# Designing a minibinder for a DUF3291 domain-containing protein

The target is a DUF3291 domain-containing protein from Flavobacteriaceae.

Target sequence: MNYYFAQVNIAKSKYPLEDTRMADFVNNTARINAIAEKSPGFVWRWVEEPNSGVSEIFGDPALVVNMSIWESRETLMEFTYQSPHVEIYKRKNEWFDKLNSAHMVCFFTQKREISLSEAKKRLDHLNTMGETPIAFTFKSSFSPGDVEPFLANKTDGL

Starting binder sequence: MTLREFRKMSREEQIAFIKEQREEMREMMEELDDIDDDDREDLQGMFFQYLDAMYEIMEEKEQ

All structures and binding outcomes here come from computational predictions, not from measurements.

## The end of helix 2 and the loop beyond

The first mutant carries E31Y, in the binder's helix 2, where Glu31 forms a salt bridge with target Lys90. The result is a predicted gain over the starting design. Tyr31 lies against target Val86, Glu87 and Lys90, hydrogen-bonds to Glu87 and makes a backbone hydrogen bond with Lys90, while binder Asp34 takes over the salt bridge. The ring probably helps by covering more surface while keeping a polar tip. This mutant becomes the parent, the design on which further mutations are made.

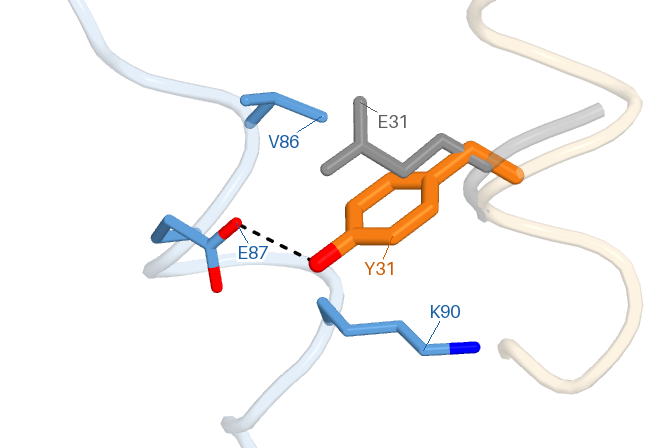
E31Y beside target Val86, Glu87 and Lys90, with the old side chain in gray, the new one in orange and target residues in blue. Only one of the repeated predictions is pictured each time, with dashes for its possible hydrogen bonds; the text follows the consensus of the predictions, so the two can differ.

I35F, D39H and L43M come together. In the loop, binder Ile35 only grazes target Tyr89 and Lys90. In helix 3, Asp39 touches Tyr89 and pairs with target Lys92, while Leu43 touches Tyr89 and makes a backbone hydrogen bond with target Tyr81. Predicted affinity is far lower, and the binder has no reliable placement. Losing the negative charge near Lys92 may contribute, but the three effects cannot be separated.

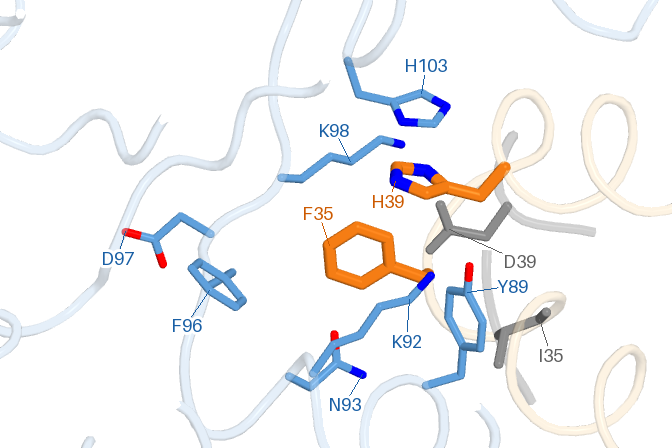
D39H and I35F, with target residues including Tyr89, Lys92, Lys98 and His103.

## The central patch and its flanks

M46F alters a helix 3 residue that rests against target Met77, Thr80, Tyr81 and Phe138. The mutant scores below the parent and is set aside. Phe46 keeps those neighbors and reaches target Leu76, but binder Leu43 loses its backbone hydrogen bond with Tyr81. The rigid ring may fit less easily here than flexible methionine.

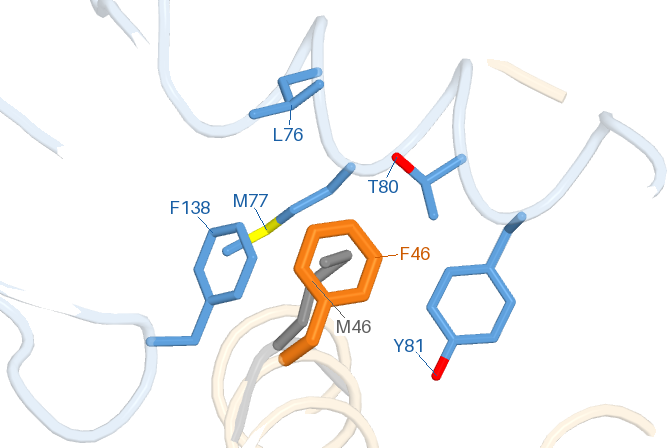
M46F among target Leu76, Met77, Thr80, Tyr81 and Phe138.

Y31R replaces the binder tyrosine that covers target Val86, Glu87 and Lys90. A predicted loss follows. Arg31 retains only the backbone hydrogen bond with Lys90, so a long side chain seems a poor substitute for the ring, especially with a positive charge near a lysine.

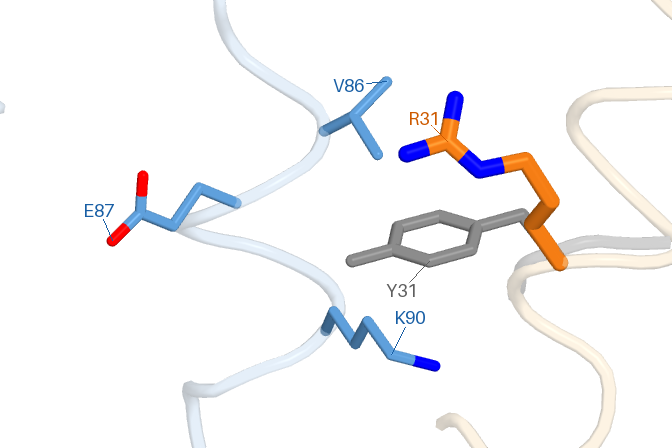
Y31R beside target Val86, Glu87 and Lys90.

Another mutant combines L3M, D38E and E41F. Leu3, in binder helix 1, touches target Glu74 and Glu78 and makes a backbone hydrogen bond with Glu78. In helix 3, Asp38 touches target His103 and Glu41 pairs with target Lys139. This combination scores far below the parent, with no dependable model of the complex. Phenylalanine cannot supply the salt bridge to Lys139, though any of the mutations could be responsible.

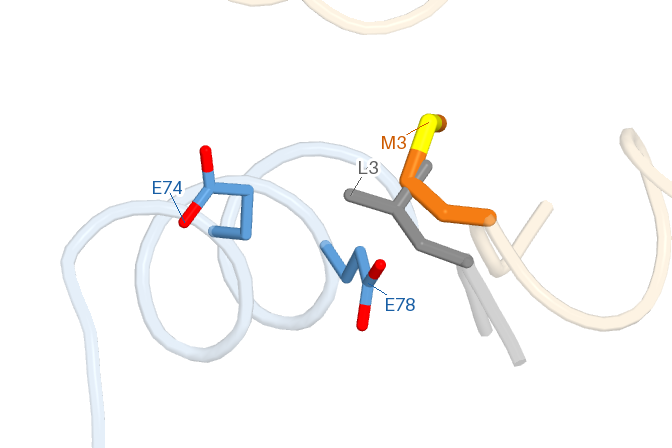
L3M near target Glu74 and Glu78.

L3Y, M46F and A53L are tried together. Binder Leu3 sits against target Glu74 and Glu78, Met46 occupies the patch around target Met77 and Phe138, and Ala53 in helix 3 hardly reaches Glu74. Predicted affinity is higher, and all three are carried into the new parent.

Tyr3 and Phe46 keep their predecessors' partners, and Leu53 now meets Glu74. Binder Gln21 and Glu24 gain hydrogen bonds to target Tyr81, while Leu43 and Phe47 lose their backbone bonds with it. Since M46F alone was a predicted loss, its companions may seat the binder slightly differently, although their individual shares are unknown.

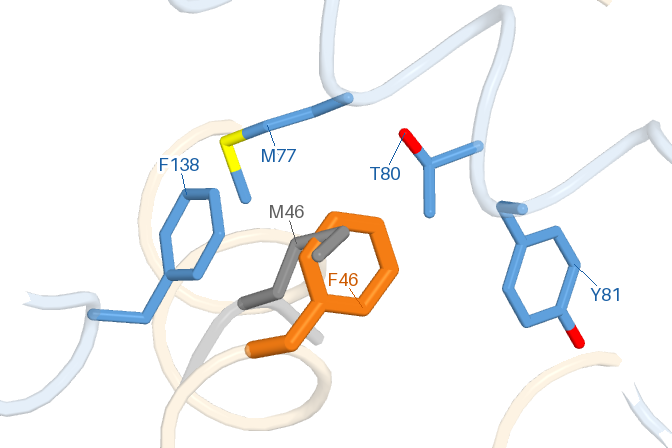
M46F among target Met77, Thr80, Tyr81 and Phe138.

Y31D puts a short acid in place of the binder ring that spans target Val86, Glu87 and Lys90. The predicted loss is large. Asp31 only brushes Lys90, and binder Asp34 and Glu24 lose their bonds to target Lys90 and Tyr81, respectively. Aspartate is probably too small to cover this surface, and Glu87 may repel it.

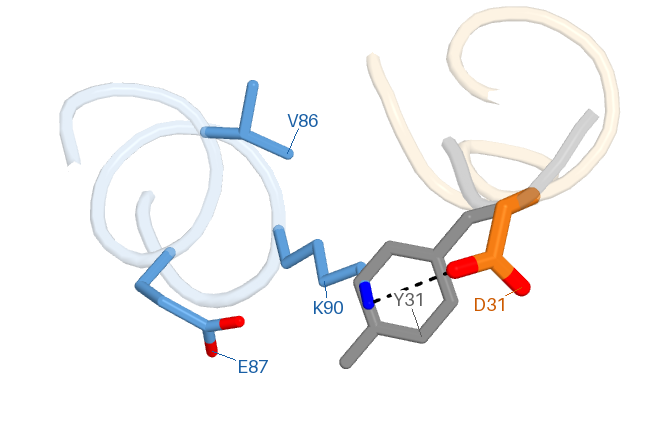
Y31D beside target Val86, Glu87 and Lys90.

F46M restores methionine where the binder's phenylalanine contacts target Met77, Thr80, Tyr81 and Phe138. It scores below the parent. Met46 reaches only Thr80 and Phe138, and binder Glu24 and Met28 lose contact with Tyr81. With Tyr3 and Leu53 present, the ring appears to fill the patch better. The same exchange can thus have opposite predicted effects in different backgrounds.

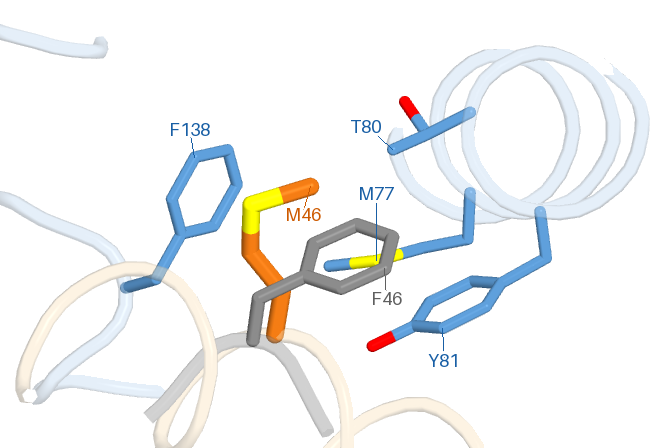
F46M among target Met77, Thr80, Tyr81 and Phe138.

Y31V, D36P and D38I change the binder's tyrosine over target Val86, Glu87 and Lys90, its loop residue Asp36, which skims target Lys98, and Asp38, which now forms a salt bridge with Lys98. Predicted affinity falls sharply. Val31 holds no consistent contact, Pro36 leans on Lys98, and Ile38 meets target Ser101 and Ala102. Binder Glu24, Met25 and Met28 all lose Tyr81. Removing both the ring and the acids plausibly shifts the binder, but no single mutation can be blamed.

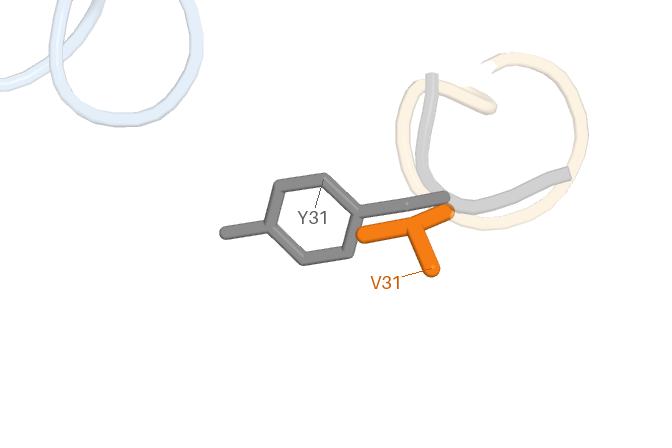
Y31V, with the old binder laid onto the new pose and no target residue close enough to be drawn.

## Helix 3 and the surroundings of target Tyr81

D38R, D42N and Y50I all lie in binder helix 3. Asp38 pairs with target Lys98, Asp42 hydrogen-bonds to target His103, and Tyr50 lies against target Met77 and Tyr81. The mutant scores far below the parent, and its position on the target is uncertain. Reversing a charge beside Lys98, neutralizing another acid and removing a ring are all possible causes.

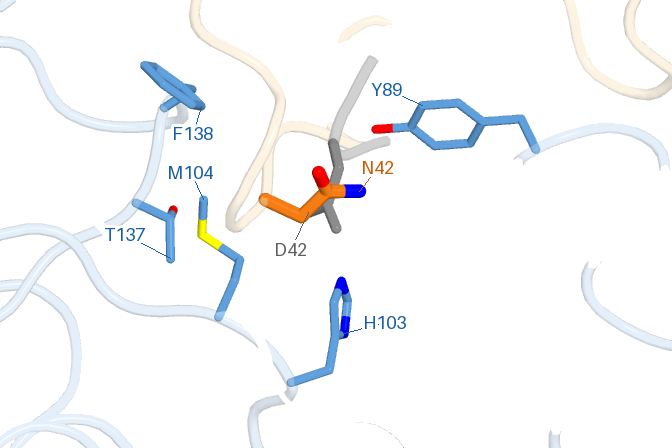
D42N laid onto the parent's pose, with target residues including Tyr89, His103, Met104 and Phe138.

G45A adds a methyl group in helix 3, where binder Gly45 makes only marginal contact with target Phe138. This brings a predicted gain, and the mutant becomes the parent. Ala45 nestles against Phe138 and target Lys139, with no other contact changes noted. The methyl probably fills a small gap, and alanine also generally stabilizes a helix better than glycine.

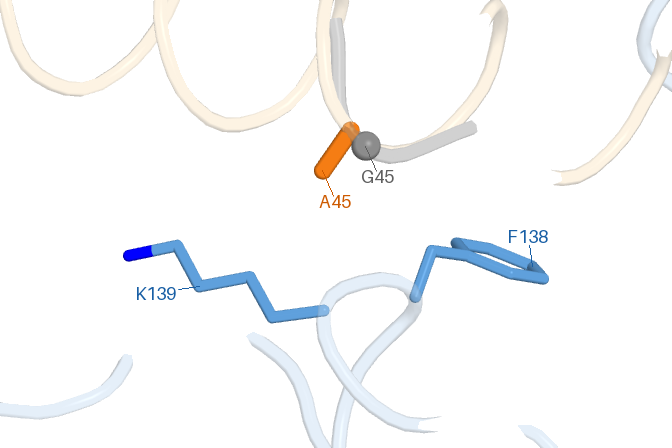
G45A beside target Phe138 and Lys139.

In helix 2, Q21Y replaces a binder glutamine that hydrogen-bonds to target Tyr81. Predicted affinity is much lower. Tyr21 touches Tyr81 without that bond, binder Met25 loses Tyr81, and binder Tyr31 loses target Glu87. The bulky ring may push helix 2 out of position.

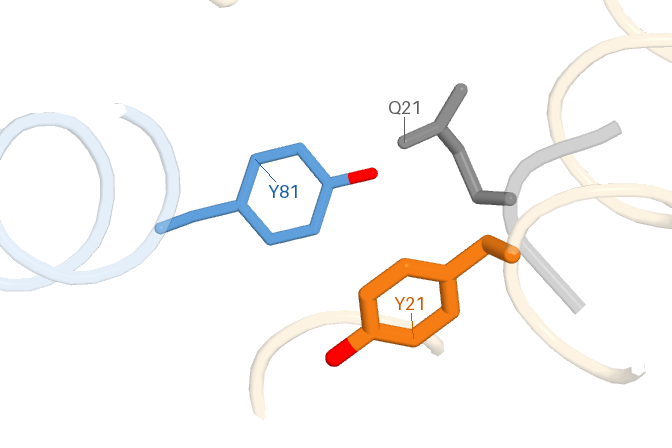
Q21Y next to target Tyr81.

D39E lengthens the binder acid that touches target Tyr89 and forms a salt bridge with target Lys92. A large predicted loss results. Glu39 keeps the bridge but trades Tyr89 for target His103, and more distant contacts disappear, including those of binder Glu24 and Met25 with target Tyr81. The extra methylene may force the binder to shift to accommodate the bridge.

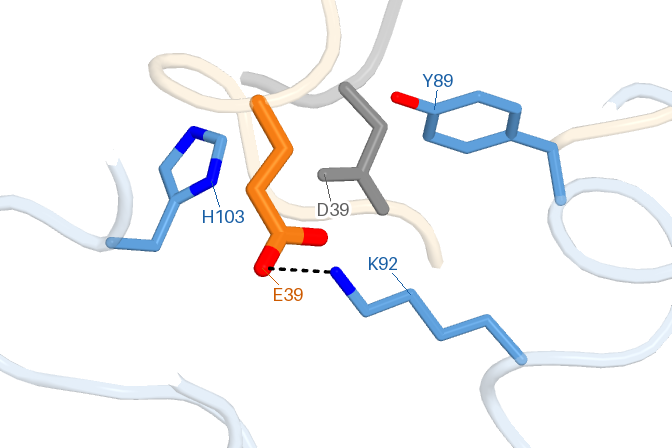
D39E with target Tyr89, Lys92 and His103.

D39N keeps the size of the same aspartate, beside target Tyr89 and Lys92, but removes its charge. This mutant also scores far below the parent, and no trustworthy binding arrangement emerges. Together, the two single mutants suggest that position 39 needs both a negative charge and a short reach.

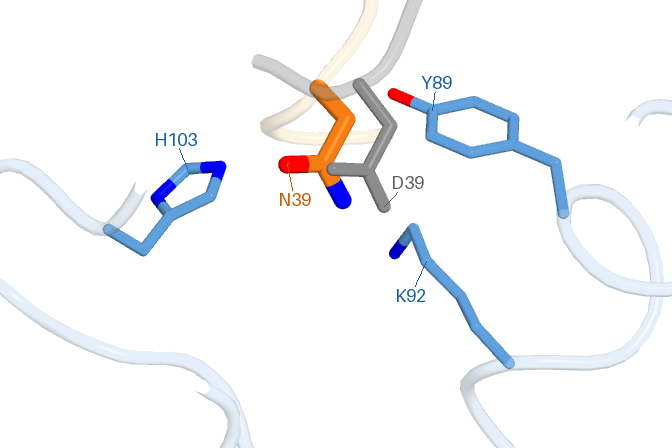
D39N with target Tyr89, Lys92 and His103.

Y31M, E41Q and F46Y alter the binder's ring over target Val86, Glu87 and Lys90, its salt bridge to target Lys139, and its ring in the central patch. Predicted affinity drops steeply. Met31 keeps only the backbone bond with Lys90, and Gln41 scarcely reaches Lys139. Tyr46 retains its neighbors and adds hydrogen bonds to the backbone of target Met77 and Tyr81. Losses at 31 and 41 may outweigh those bonds, but the effect of Tyr46 alone is unknown.

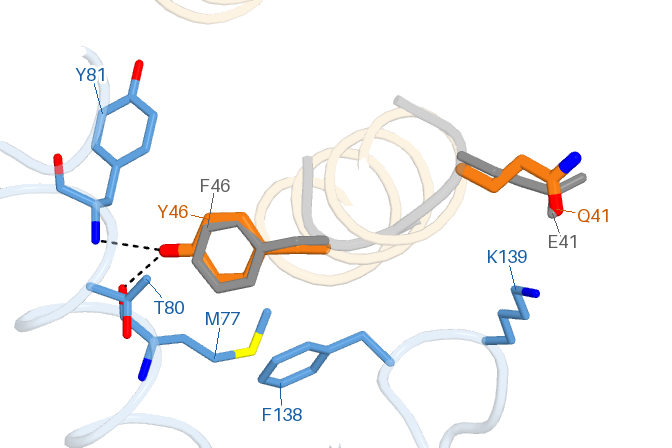
F46Y and E41Q with target Met77, Thr80, Tyr81, Phe138 and Lys139.

## Helix 2 and the binder's amino terminus

M28D introduces an acid in helix 2, where binder Met28 rests against target Tyr81. The mutant scores well below the parent, a large predicted loss. Asp28 touches target Val86 instead. A short, charged side chain probably cannot replace the nonpolar cover on Tyr81, and is costly to strip of water beside a valine.

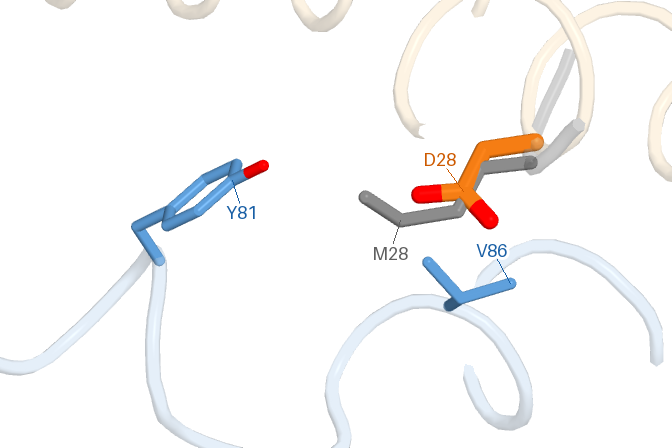
M28D near target Tyr81 and Val86.

M1L changes the binder's first residue, which makes a backbone hydrogen bond with target Gln82. Predicted affinity is essentially unchanged, and the parent keeps Met1. Leu1 makes the same bond, consistent with a contact that depends little on the side chain.

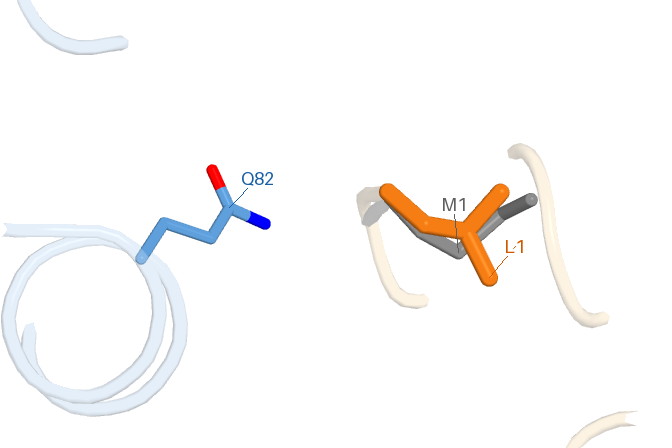
M1L next to target Gln82.

Y3R places a positive charge where binder Tyr3 lies against target Glu74 and Glu78. The outcome is a large predicted loss. Arg3 keeps those contacts and adds a salt bridge with Glu78, yet binder Met1 loses its hydrogen bond with target Gln82, and Gln21 and Glu24 lose theirs with target Tyr81. The local contacts do not explain the result, but the distant losses suggest a disturbed fit.

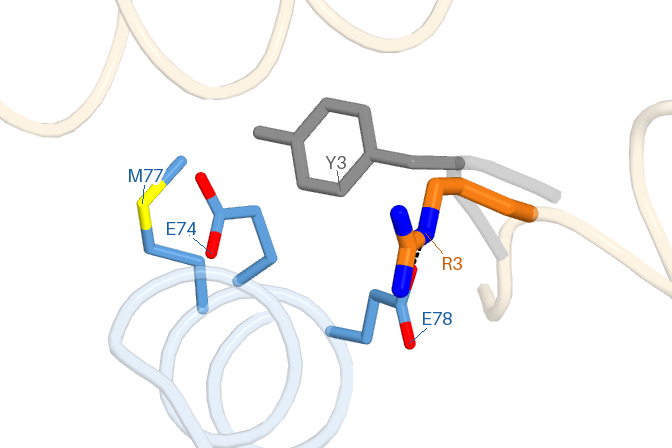
Y3R with target Glu74, Met77 and Glu78.

E24D shortens the helix 2 glutamate that hydrogen-bonds to target Tyr81. Predicted affinity is far lower, and the binder cannot be placed with confidence. Aspartate may fall short of Tyr81, and it is also less favorable in a helix.

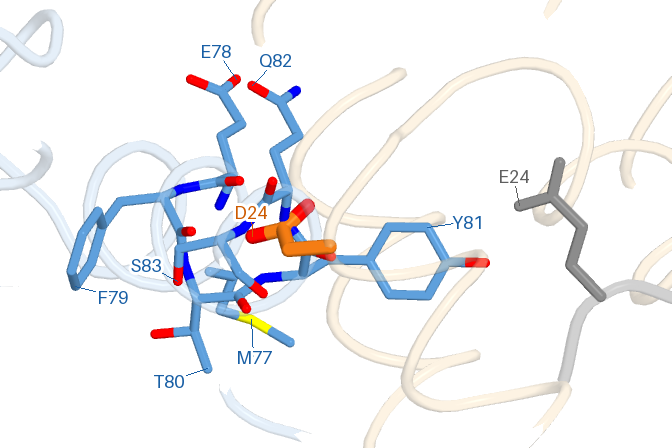
E24D laid onto the parent's pose, with target residues including Glu78, Tyr81 and Gln82.

## The complete interface

The best design overall carries L3Y, E31Y, G45A, M46F and A53L. It scores far above the starting binder, and its interface is predicted with confidence.

Final binder sequence: MTYREFRKMSREEQIAFIKEQREEMREMMEYLDDIDDDDREDLQAFFFQYLDLMYEIMEEKEQ

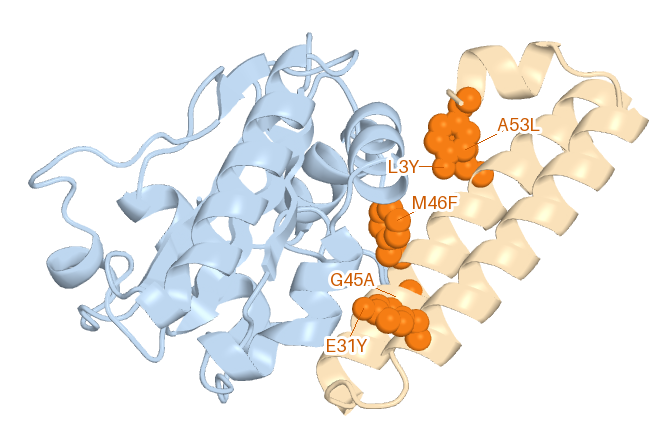
The whole final complex, with the target in pale blue, the binder in pale orange and side chains that differ from the start as orange spheres.

The predictions favor a binder that covers the largely nonpolar patch of target Met77, Thr80, Tyr81 and Phe138. Phenylalanine at binder position 46 suits it when Tyr3 and Leu53 are present, and alanine at 45 adds a small contact with Phe138. Binder Met25, Met28, Phe47 and Tyr50 also lie against Tyr81, while Gln21 and Glu24 hydrogen-bond to it. Weakened contact with that tyrosine recurs among the lower-scoring mutants.

Over target Val86, Glu87 and Lys90, tyrosine is the favored residue among those tried at binder position 31. The target's lysines are met by binder acids: Asp34 at Lys90, Asp36 and Asp38 at Lys98, Asp39 at Lys92 and Glu41 at Lys139. Of these, only Asp39 is tested alone, and both its charge and its length appear to matter. Position 1 accepts methionine or leucine.

The predictions argue against arginine at binder positions 3 and 31, aspartate at 24, 28 and 31, tyrosine at 21, and glutamate or asparagine at 39. Above all, they favor side chains that add contact while preserving the fit around target Tyr81, since even a new salt bridge can accompany a predicted loss when that fit is disturbed.